A phenylalanine set among aliphatic side chains marked the binding site on the DUF22 domain-containing protein from a Thermoprotei archaeon, the target of a 79-residue minibinder. All structures and binding effects described here were inferred by computation, and none was measured.

Target sequence: MPIVIKLPVEVKEIRPITVCFIAEVPYMMPTEVKIPNEVLKKLRESGLPDGYPVSICVAPLKYVEEKEGCVRLEDPEVFGLPVAAIVYFRYDRGIRLSELFWDLFAAGYRKYLEGLKKGDPVKVRIVIHAALFVIEREKSNVEKS

Starting binder: DDDDDDEMIPKNPRVEIDEDGNEVFVMDYMAIDEDGELQTATVSRKDGEIIVETNMSAKDIRAPVLDRLIISYLYFANQ

Predicted structure:
């Protein structure tokens, strides 16, 4: 029989966190992008817990420039292809750009990637977005035992 | 990520209509346990309560797993 848990959860506050940075990455090559220390510092100061769910979006810098008219590094509008459907953020890890990511990225941004060959440097804007939920709840009946 | 191997993966985000005609955001979650068995959960929210229906044992559906489901659900519901 499935277990059904019903418990009151109060959302006291929602604090949005948005940071971004520009990276140069090898086109169509799976890689891990290092997050700049200044960006990590901003995330820590904003209170982002290790292991917290985030949205990470990647777009070609040319695309961002076209959509926004300039590149905003503070309070960016979120444009880009999500890195994965589920990203649990870790301070000691970079952002993995997988083969699947590259396939979708190349198809979605073809206009902005013309003439690039595998391994060519391409500038991208990477946005990290989280919504910090401050919640209150009691222990469920399952947890009370 | 290796540390996320036992995280339940969100699936099938959707809006359902409950018996009162209200829209309810619903999310499924899936994982494979250490024995290779499928673990599932369905999460929704109604009247200030988070509702979790799961085939997990009572031992396994505790904090921190329950908290991660709640926070993940709220994250997607707020999108």
């Amino acid at each position: 029989m499935p277990i059904v848990i019903k418990l009151p959860v109060e959302v006291k506050e929602i604090r949005p966190i948005t940071v971004c940075f520009i990276a140069e990455v090898p086109y169509m090559m799976p890689t891990e992008v290092k997050i700049p220390n200044e960006v990590l510092k901003k995330l820590r100061e904003s209170g982002l817990p290790d292991g917290y769910p985030v949205s990470i979006c990647v777009a070609p810098l040319k695309y961002v420039e076209e959509k926004e008219g300039c590149v905003r590094l503070e309070d960016p509008e979120v444009f880009g292809l999500p890195v994965a459907a589920i990203v649990y953020f870790r301070y000691d890890r970079g952002i993995r750009l997988s083969e699947l990511f590259w396939d979708l990225f190349a198809a979605g941004y073809r206009k902005y990637l013309e003439g690039l060959k595998k391994g060519d440097p391409v500038k991208v804007r990477i946005v990290i977005h989280a919504a910090l939920f401050v919640i209150e709840r009691e222990k469920s009946n399952v947890e009370k035992s | 990520d290796d540390d996320d191997d036992d995280e339940m993966i969100p699936k099938n985000p959707r809006v359902e209509i409950d018996e009162d005609g209200n829209e309810v955001f619903v999310m499924d979650y899936m994982a494979i346990d250490e024995d290779g068995e499928l673990q599932t959960a369905t999460v929704s929210r109604k009247d200030g309560e988070i509702i979790v229906e799961t085939n997990m044992s009572a031992k396994d559906i505790r904090a921190p797993v329950l908290d991660r489901l709640i926070i993940s659900y709220l994250y997607f519901a707020n999108q």

In the starting model, binder Ile50, Val52 and Thr54 paired backbone to backbone with target Leu7, Ile5 and Ile3. A binder helix lay against the target's Val9, Tyr52, Pro53 and that phenylalanine, Phe133. Each mutant was made from, and compared with, the best design so far, called the baseline.

The first mutant carried A63G, L66I, I70E and Y75F, and predicted binding was greatly reduced. No reliable complex emerged, so its contacts are unknown. Binder Ile70 had rested on target Val9, where a glutamate may pay heavily for shedding water, although glycine could also have loosened the start of the helix.

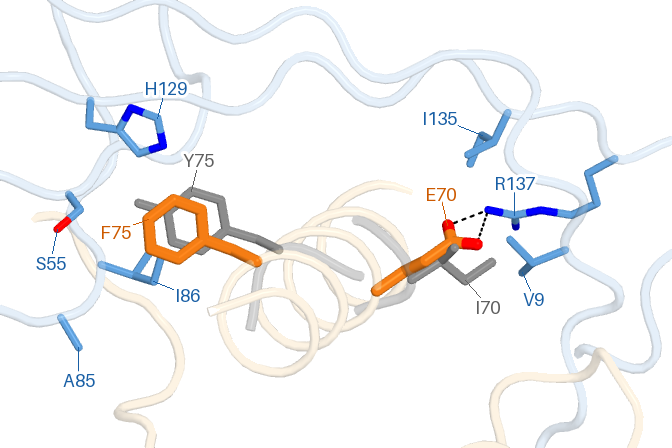
Y75F and I70E near target Val9, Ile86 and Ile135, with old side chains gray, new ones orange and target residues blue. Here and below, any dashes link polar atoms that lie close in one sampled model; the discussion ignores those that don't recur across predictions.

With P10L, E49W, I50Y and M56L, the modelled interface deteriorated sharply, and the binder could not be placed with confidence. Its Glu49 and Ile50 had lain along target Leu7 to Val9, and its Pro10 against target Ile86. Large aromatic rings may have crowded the paired strands.

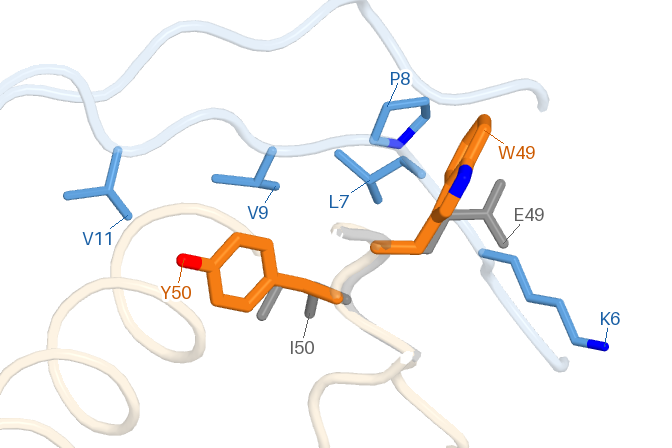
I50Y and E49W, laid onto the earlier pose, beside target Leu7, Pro8 and Val9.

E7I, E49Q, E53F and I71V left predicted binding essentially unchanged. Each new side chain kept some or all of its old partners: binder Phe53 added target Pro2, while binder Val71 held target Tyr52 but lost Pro53. The replaced glutamates seemed not to need their charge, though gains and losses may have cancelled. The starting design remained the baseline.

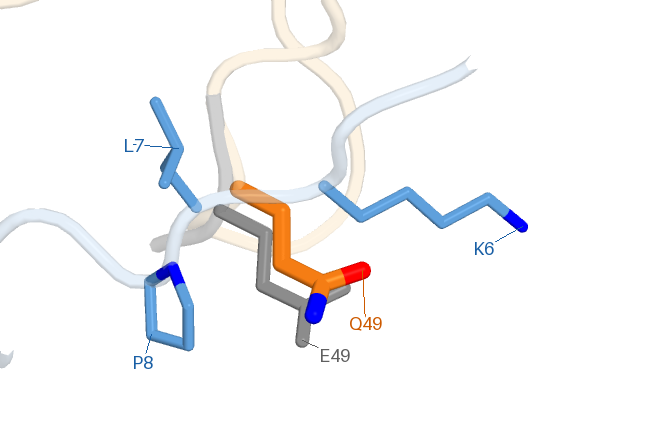
E49Q beside target Lys6, Leu7 and Pro8.

After I9V and E53Q, the modelled interaction was about as strong as before, and neither substitution was kept. The shorter binder Val9 lost touch with target Ile86, whereas binder Gln53 still lay against target Val4. Position 53 again appeared tolerant.

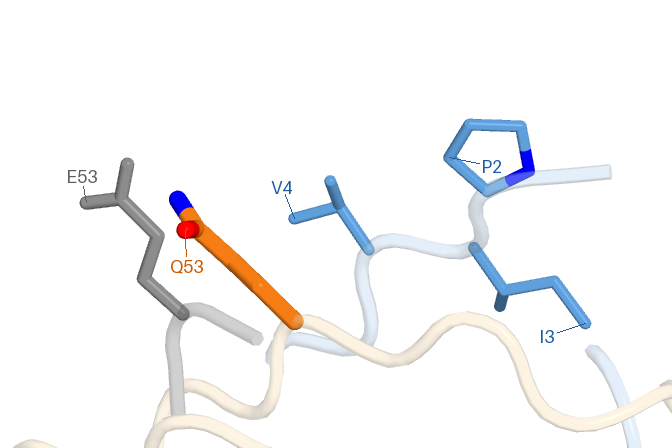
E53Q beside target Pro2, Ile3 and Val4.

The combination of I9L, G48L, I50L and R62S was predicted to impair binding severely, and gave no trustworthy pose. Binder Gly48 had formed a backbone hydrogen bond with target Val9, and binder Arg62 had bonded to target Val142 and Ser145. Glycine permits backbone angles that leucine resists, so a distorted entry into the pairing strand is one possible cause.

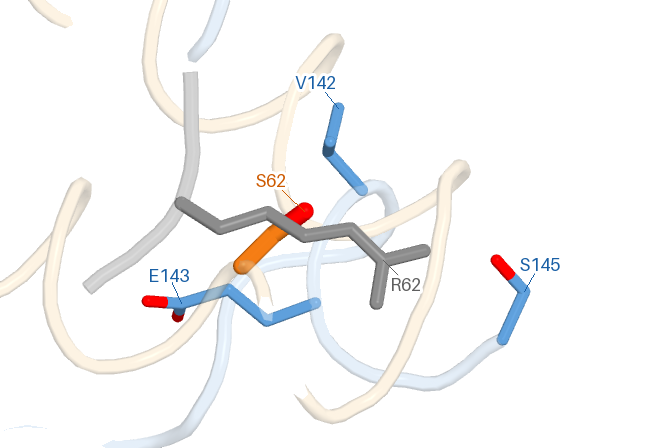
R62S, laid onto the earlier pose, near target Val142, Glu143 and Ser145.

With F76W and N78Y, the modelled interface improved. Binder Phe76 had only grazed target Ala85, but the tryptophan settled against target Ile86. Binder Asn78 had met target Phe133, and the tyrosine extended that contact to Ile14 and Ala131. Both larger rings plausibly covered more nonpolar surface, though their contributions could not be separated. This mutant became the baseline.

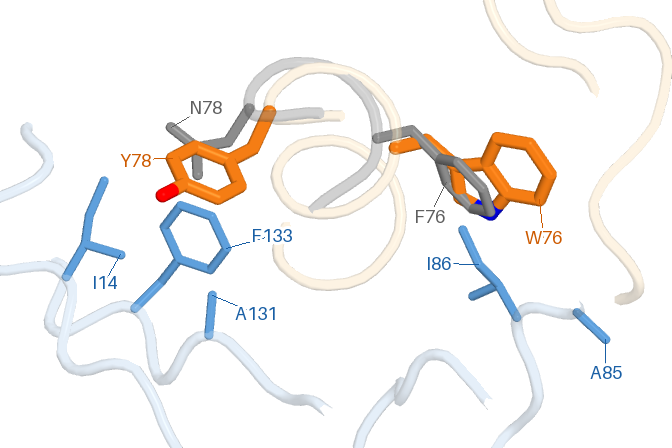
N78Y and F76W with target Ile14, Ile86, Ala131 and Phe133.

I61M and I71Q made the modelled interaction weaker. Binder Met61 stayed on target Ile5. Binder Gln71 gained hydrogen bonds to target Tyr52 and the Phe133 backbone, but gave up the isoleucine's contacts with target Pro53 and Ile135. New hydrogen bonds need not help, because a polar group must break its bonds with water to form them.

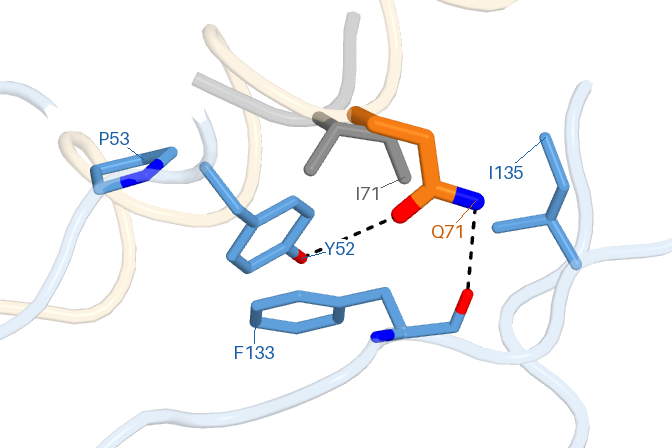
I71Q among target Tyr52, Pro53, Phe133 and Ile135.

For the mutant bearing R45L, E49D, D67Q and I70L, predicted binding was much reduced, and its placement was uncertain. Binder Asp67 had formed a salt bridge with target Arg137, and binder Arg45 a hydrogen bond to the backbone of target Val9. Neither replacement could reproduce that interaction, which may account for part of the decline.

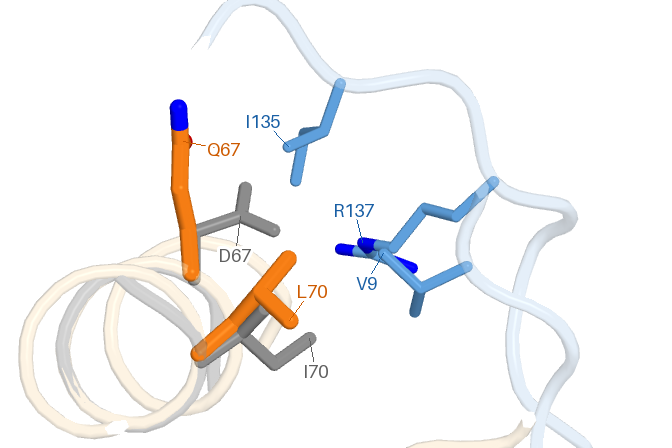
I70L and D67Q, laid onto the earlier pose, near target Val9, Ile135 and Arg137.

Together, M56F and I61M were predicted to impair binding. Binder residue 56 still only brushed target Ile3, and residue 61 still met target Ile5, so the local contacts explain little. I61M had now appeared in two weaker mutants, suggesting a preference for the stiffer, branched isoleucine, but it was never tested alone.

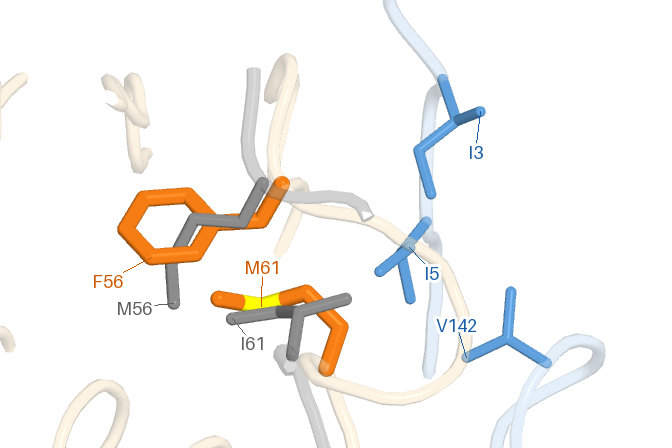
I61M and M56F near target Ile3, Ile5 and Val142.

The modelled interface deteriorated greatly with D1N and I70E, leaving no dependable pose. D1N removed the charge behind a salt bridge to target Arg93, while I70E again put a carboxylate at the position facing target Val9. The recurrence pointed toward a need for a nonpolar residue there, without proving it.

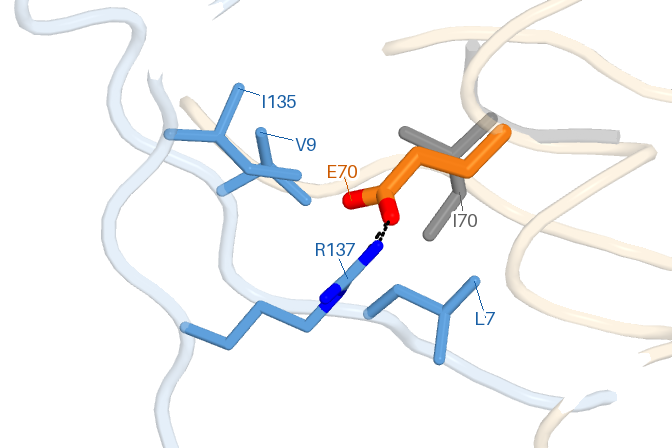
I70E near target Leu7, Val9, Ile135 and Arg137.

When V52I, I71K, S72T and Y75L were introduced, predicted binding was improved. Binder Ile52 preserved the backbone pairing with target Ile5, and binder Thr72 pressed on target Pro53 and Tyr88, which serine had scarcely reached. Binder Leu75 gave up the tyrosine's hydrogen bonds to target Ser55 and His129 but still covered Pro53, Val54 and Ile86. Binder Lys71 lay across target Tyr52, Phe133 and Ile135, perhaps because its long hydrocarbon stem suited that surface better than glutamine had. All four substitutions entered the baseline.

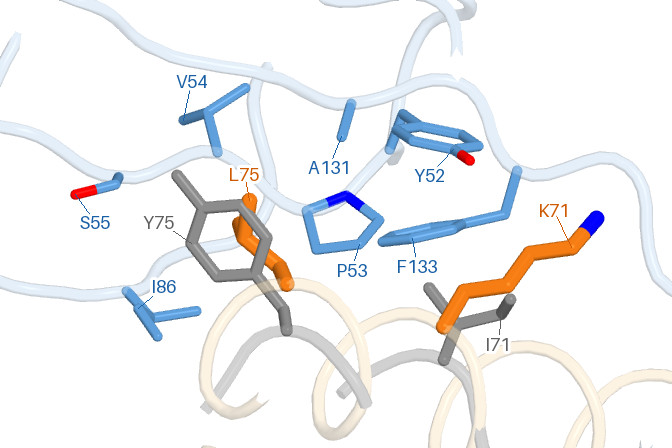
Y75L and I71K with target Tyr52, Pro53, Val54, Ile86 and Phe133.

G48F, E49W, I52L and L74A made the modelled interaction far weaker, with no convincing bound arrangement. Binder Leu74 had spanned target Val11 and Phe133, a reach that alanine probably lacks. Bulky residues at binder positions 48 and 49 had also featured in earlier steep declines.

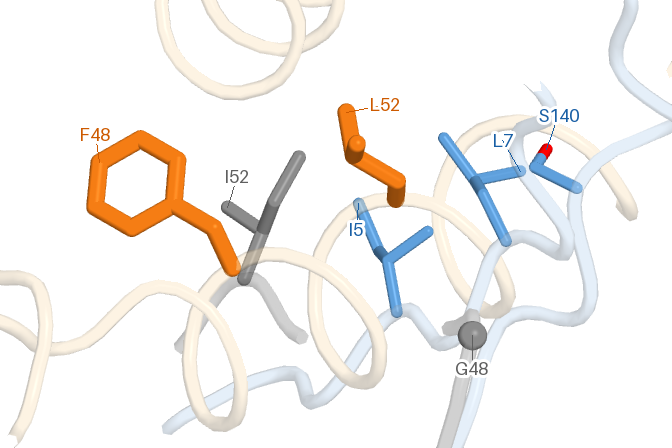
I52L and G48F, laid onto the earlier pose, with target Ile5, Leu7 and Ser140.

A mutant with E7Q, E49D, L66R and L75Y was predicted to impair binding greatly, and its pose was unresolved. Binder Glu7 had formed a salt bridge with target Arg90, and L66R introduced a charge near target Ile5 and Leu7. Tyrosine had been accommodated at binder position 75 before, so the charge changes seemed likelier causes, although its neighbours had since changed.

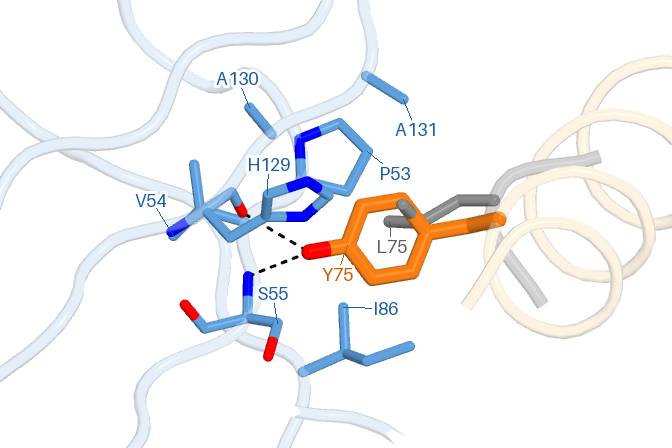
L75Y near target Pro53, Ser55, Ile86 and His129.

With Y29F, A58V, R62T and R68I, the modelled interaction got stronger. Binder Arg68 had touched target Tyr88 while sitting close to the similarly charged Arg90; isoleucine removed that likely repulsion and rested on target Pro53. The other new side chains made only glancing contact, but binder Ile61 gained a backbone hydrogen bond with target Lys144, so a better seated loop may also have helped. This set was carried forward as the baseline.

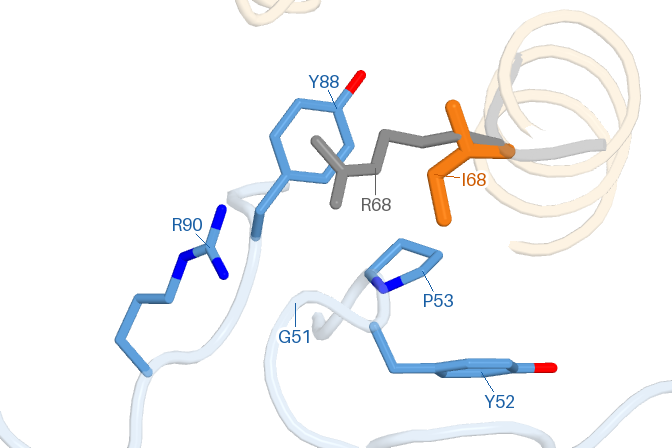
R68I near target Pro53, Tyr88 and Arg90.

Predicted binding was sharply reduced by R45Y, T54Y, I70L and Y78V. Binder Tyr54 and Leu70 added nonpolar contacts, but binder Val78 lost target Ile14, and binder Ile61 came away from target Ile5 and Glu143. The smaller residue at 78, or displacement of the loop by Tyr54, may have outweighed the gains.

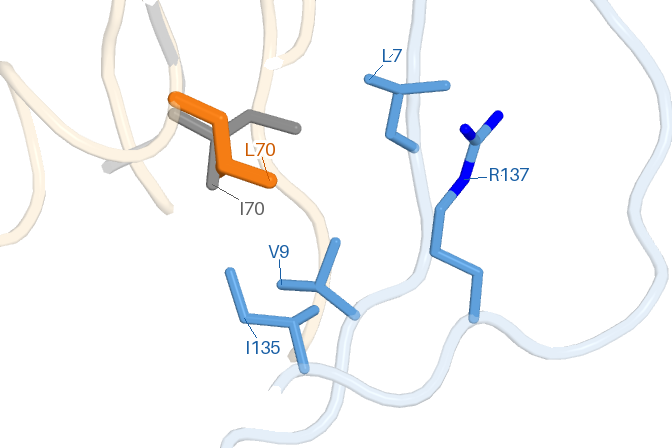
I70L with target Leu7, Val9, Ile135 and Arg137.

R45E and L66E caused the modelled interface to deteriorate markedly. Binder residue 45 had no lasting contact before or after. Binder Leu66 had leaned on target Arg137 and Glu143, whereas the glutamate met target Leu7 in a shifted pose, and binder Glu7 lost its salt bridge. Like arginine earlier, a charged residue at 66 seemed poorly suited to the nearby hydrophobic strand.

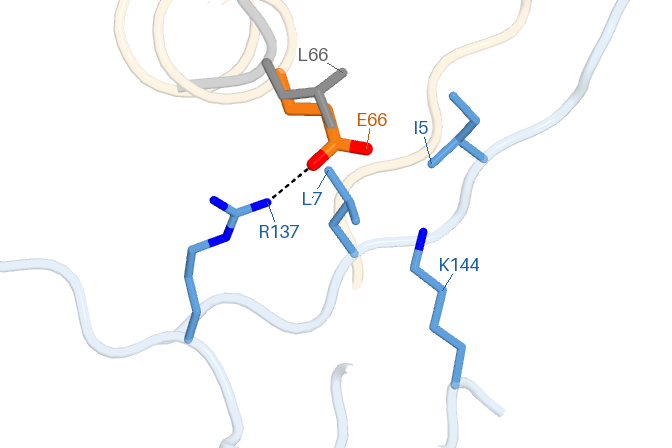
L66E, with the old binder laid onto the new pose, near target Ile5, Leu7, Arg137 and Lys144.

With E53N, L66F, L74M and L75F, the modelled interaction got much weaker, and the binder shifted. Its Met74 kept target Val11 but lost Phe133, while its Phe75 left the patch around target Pro53 for Pro16 and His129 to Ala131. The backbone bond to target Lys144 also disappeared. All three helix replacements were hydrophobic, which suggests that shape mattered too.

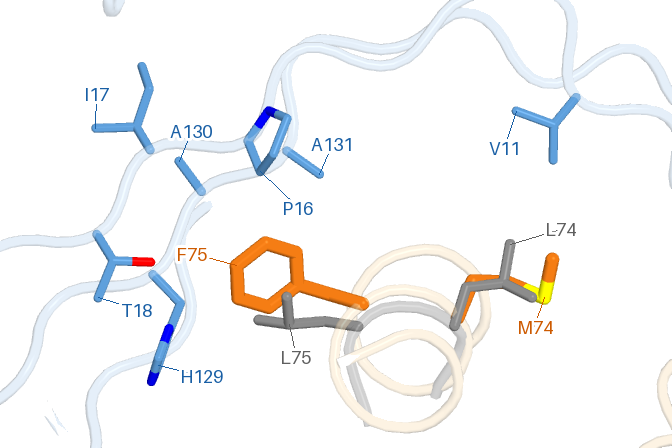
L75F and L74M, with the old binder laid onto the new pose, near target Val11, Pro16 and His129.

The best design overall combined Y29F, V52I, A58V, R62T, R68I, I71K, S72T, Y75L, F76W and N78Y. Its interface was modelled with confidence, and its predicted binding was greatly improved over the start.

Final binder: DDDDDDEMIPKNPRVEIDEDGNEVFVMDFMAIDEDGELQTATVSRKDGEIIIETNMSVKDITAPVLDILIKTYLLWAYQ

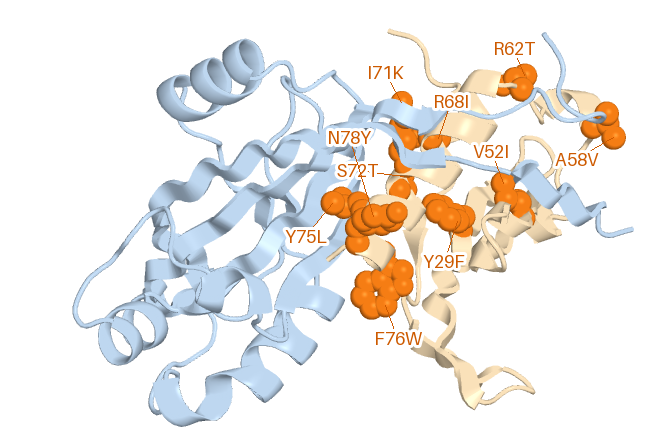
The final complex, with the target pale blue, the binder pale orange and the side chains that differ from the start as orange spheres.

The predictions favored a binder whose residues 50, 52 and 54 paired with the backbone of target Leu7, Ile5 and Ile3, with glycine retained at binder position 48 and some freedom at 53. On the binder helix, they favored aliphatic residues at 66, 68, 70, 74 and 75, threonine at 72, a long hydrocarbon stem at 71 and an aromatic ring at 78, together covering the target around Val9, Pro53 and Phe133. At the edges, binder Glu7 and Asp67 matched target Arg90 and Arg137, and binder Ile61 linked target Ile5 with the target's tail. Since substitutions always came in groups, the cautions are inferences: avoid charge at binder positions 66 and 70, a positive residue at 68, bulk at 48 to 50, and smaller side chains at 74 and 78.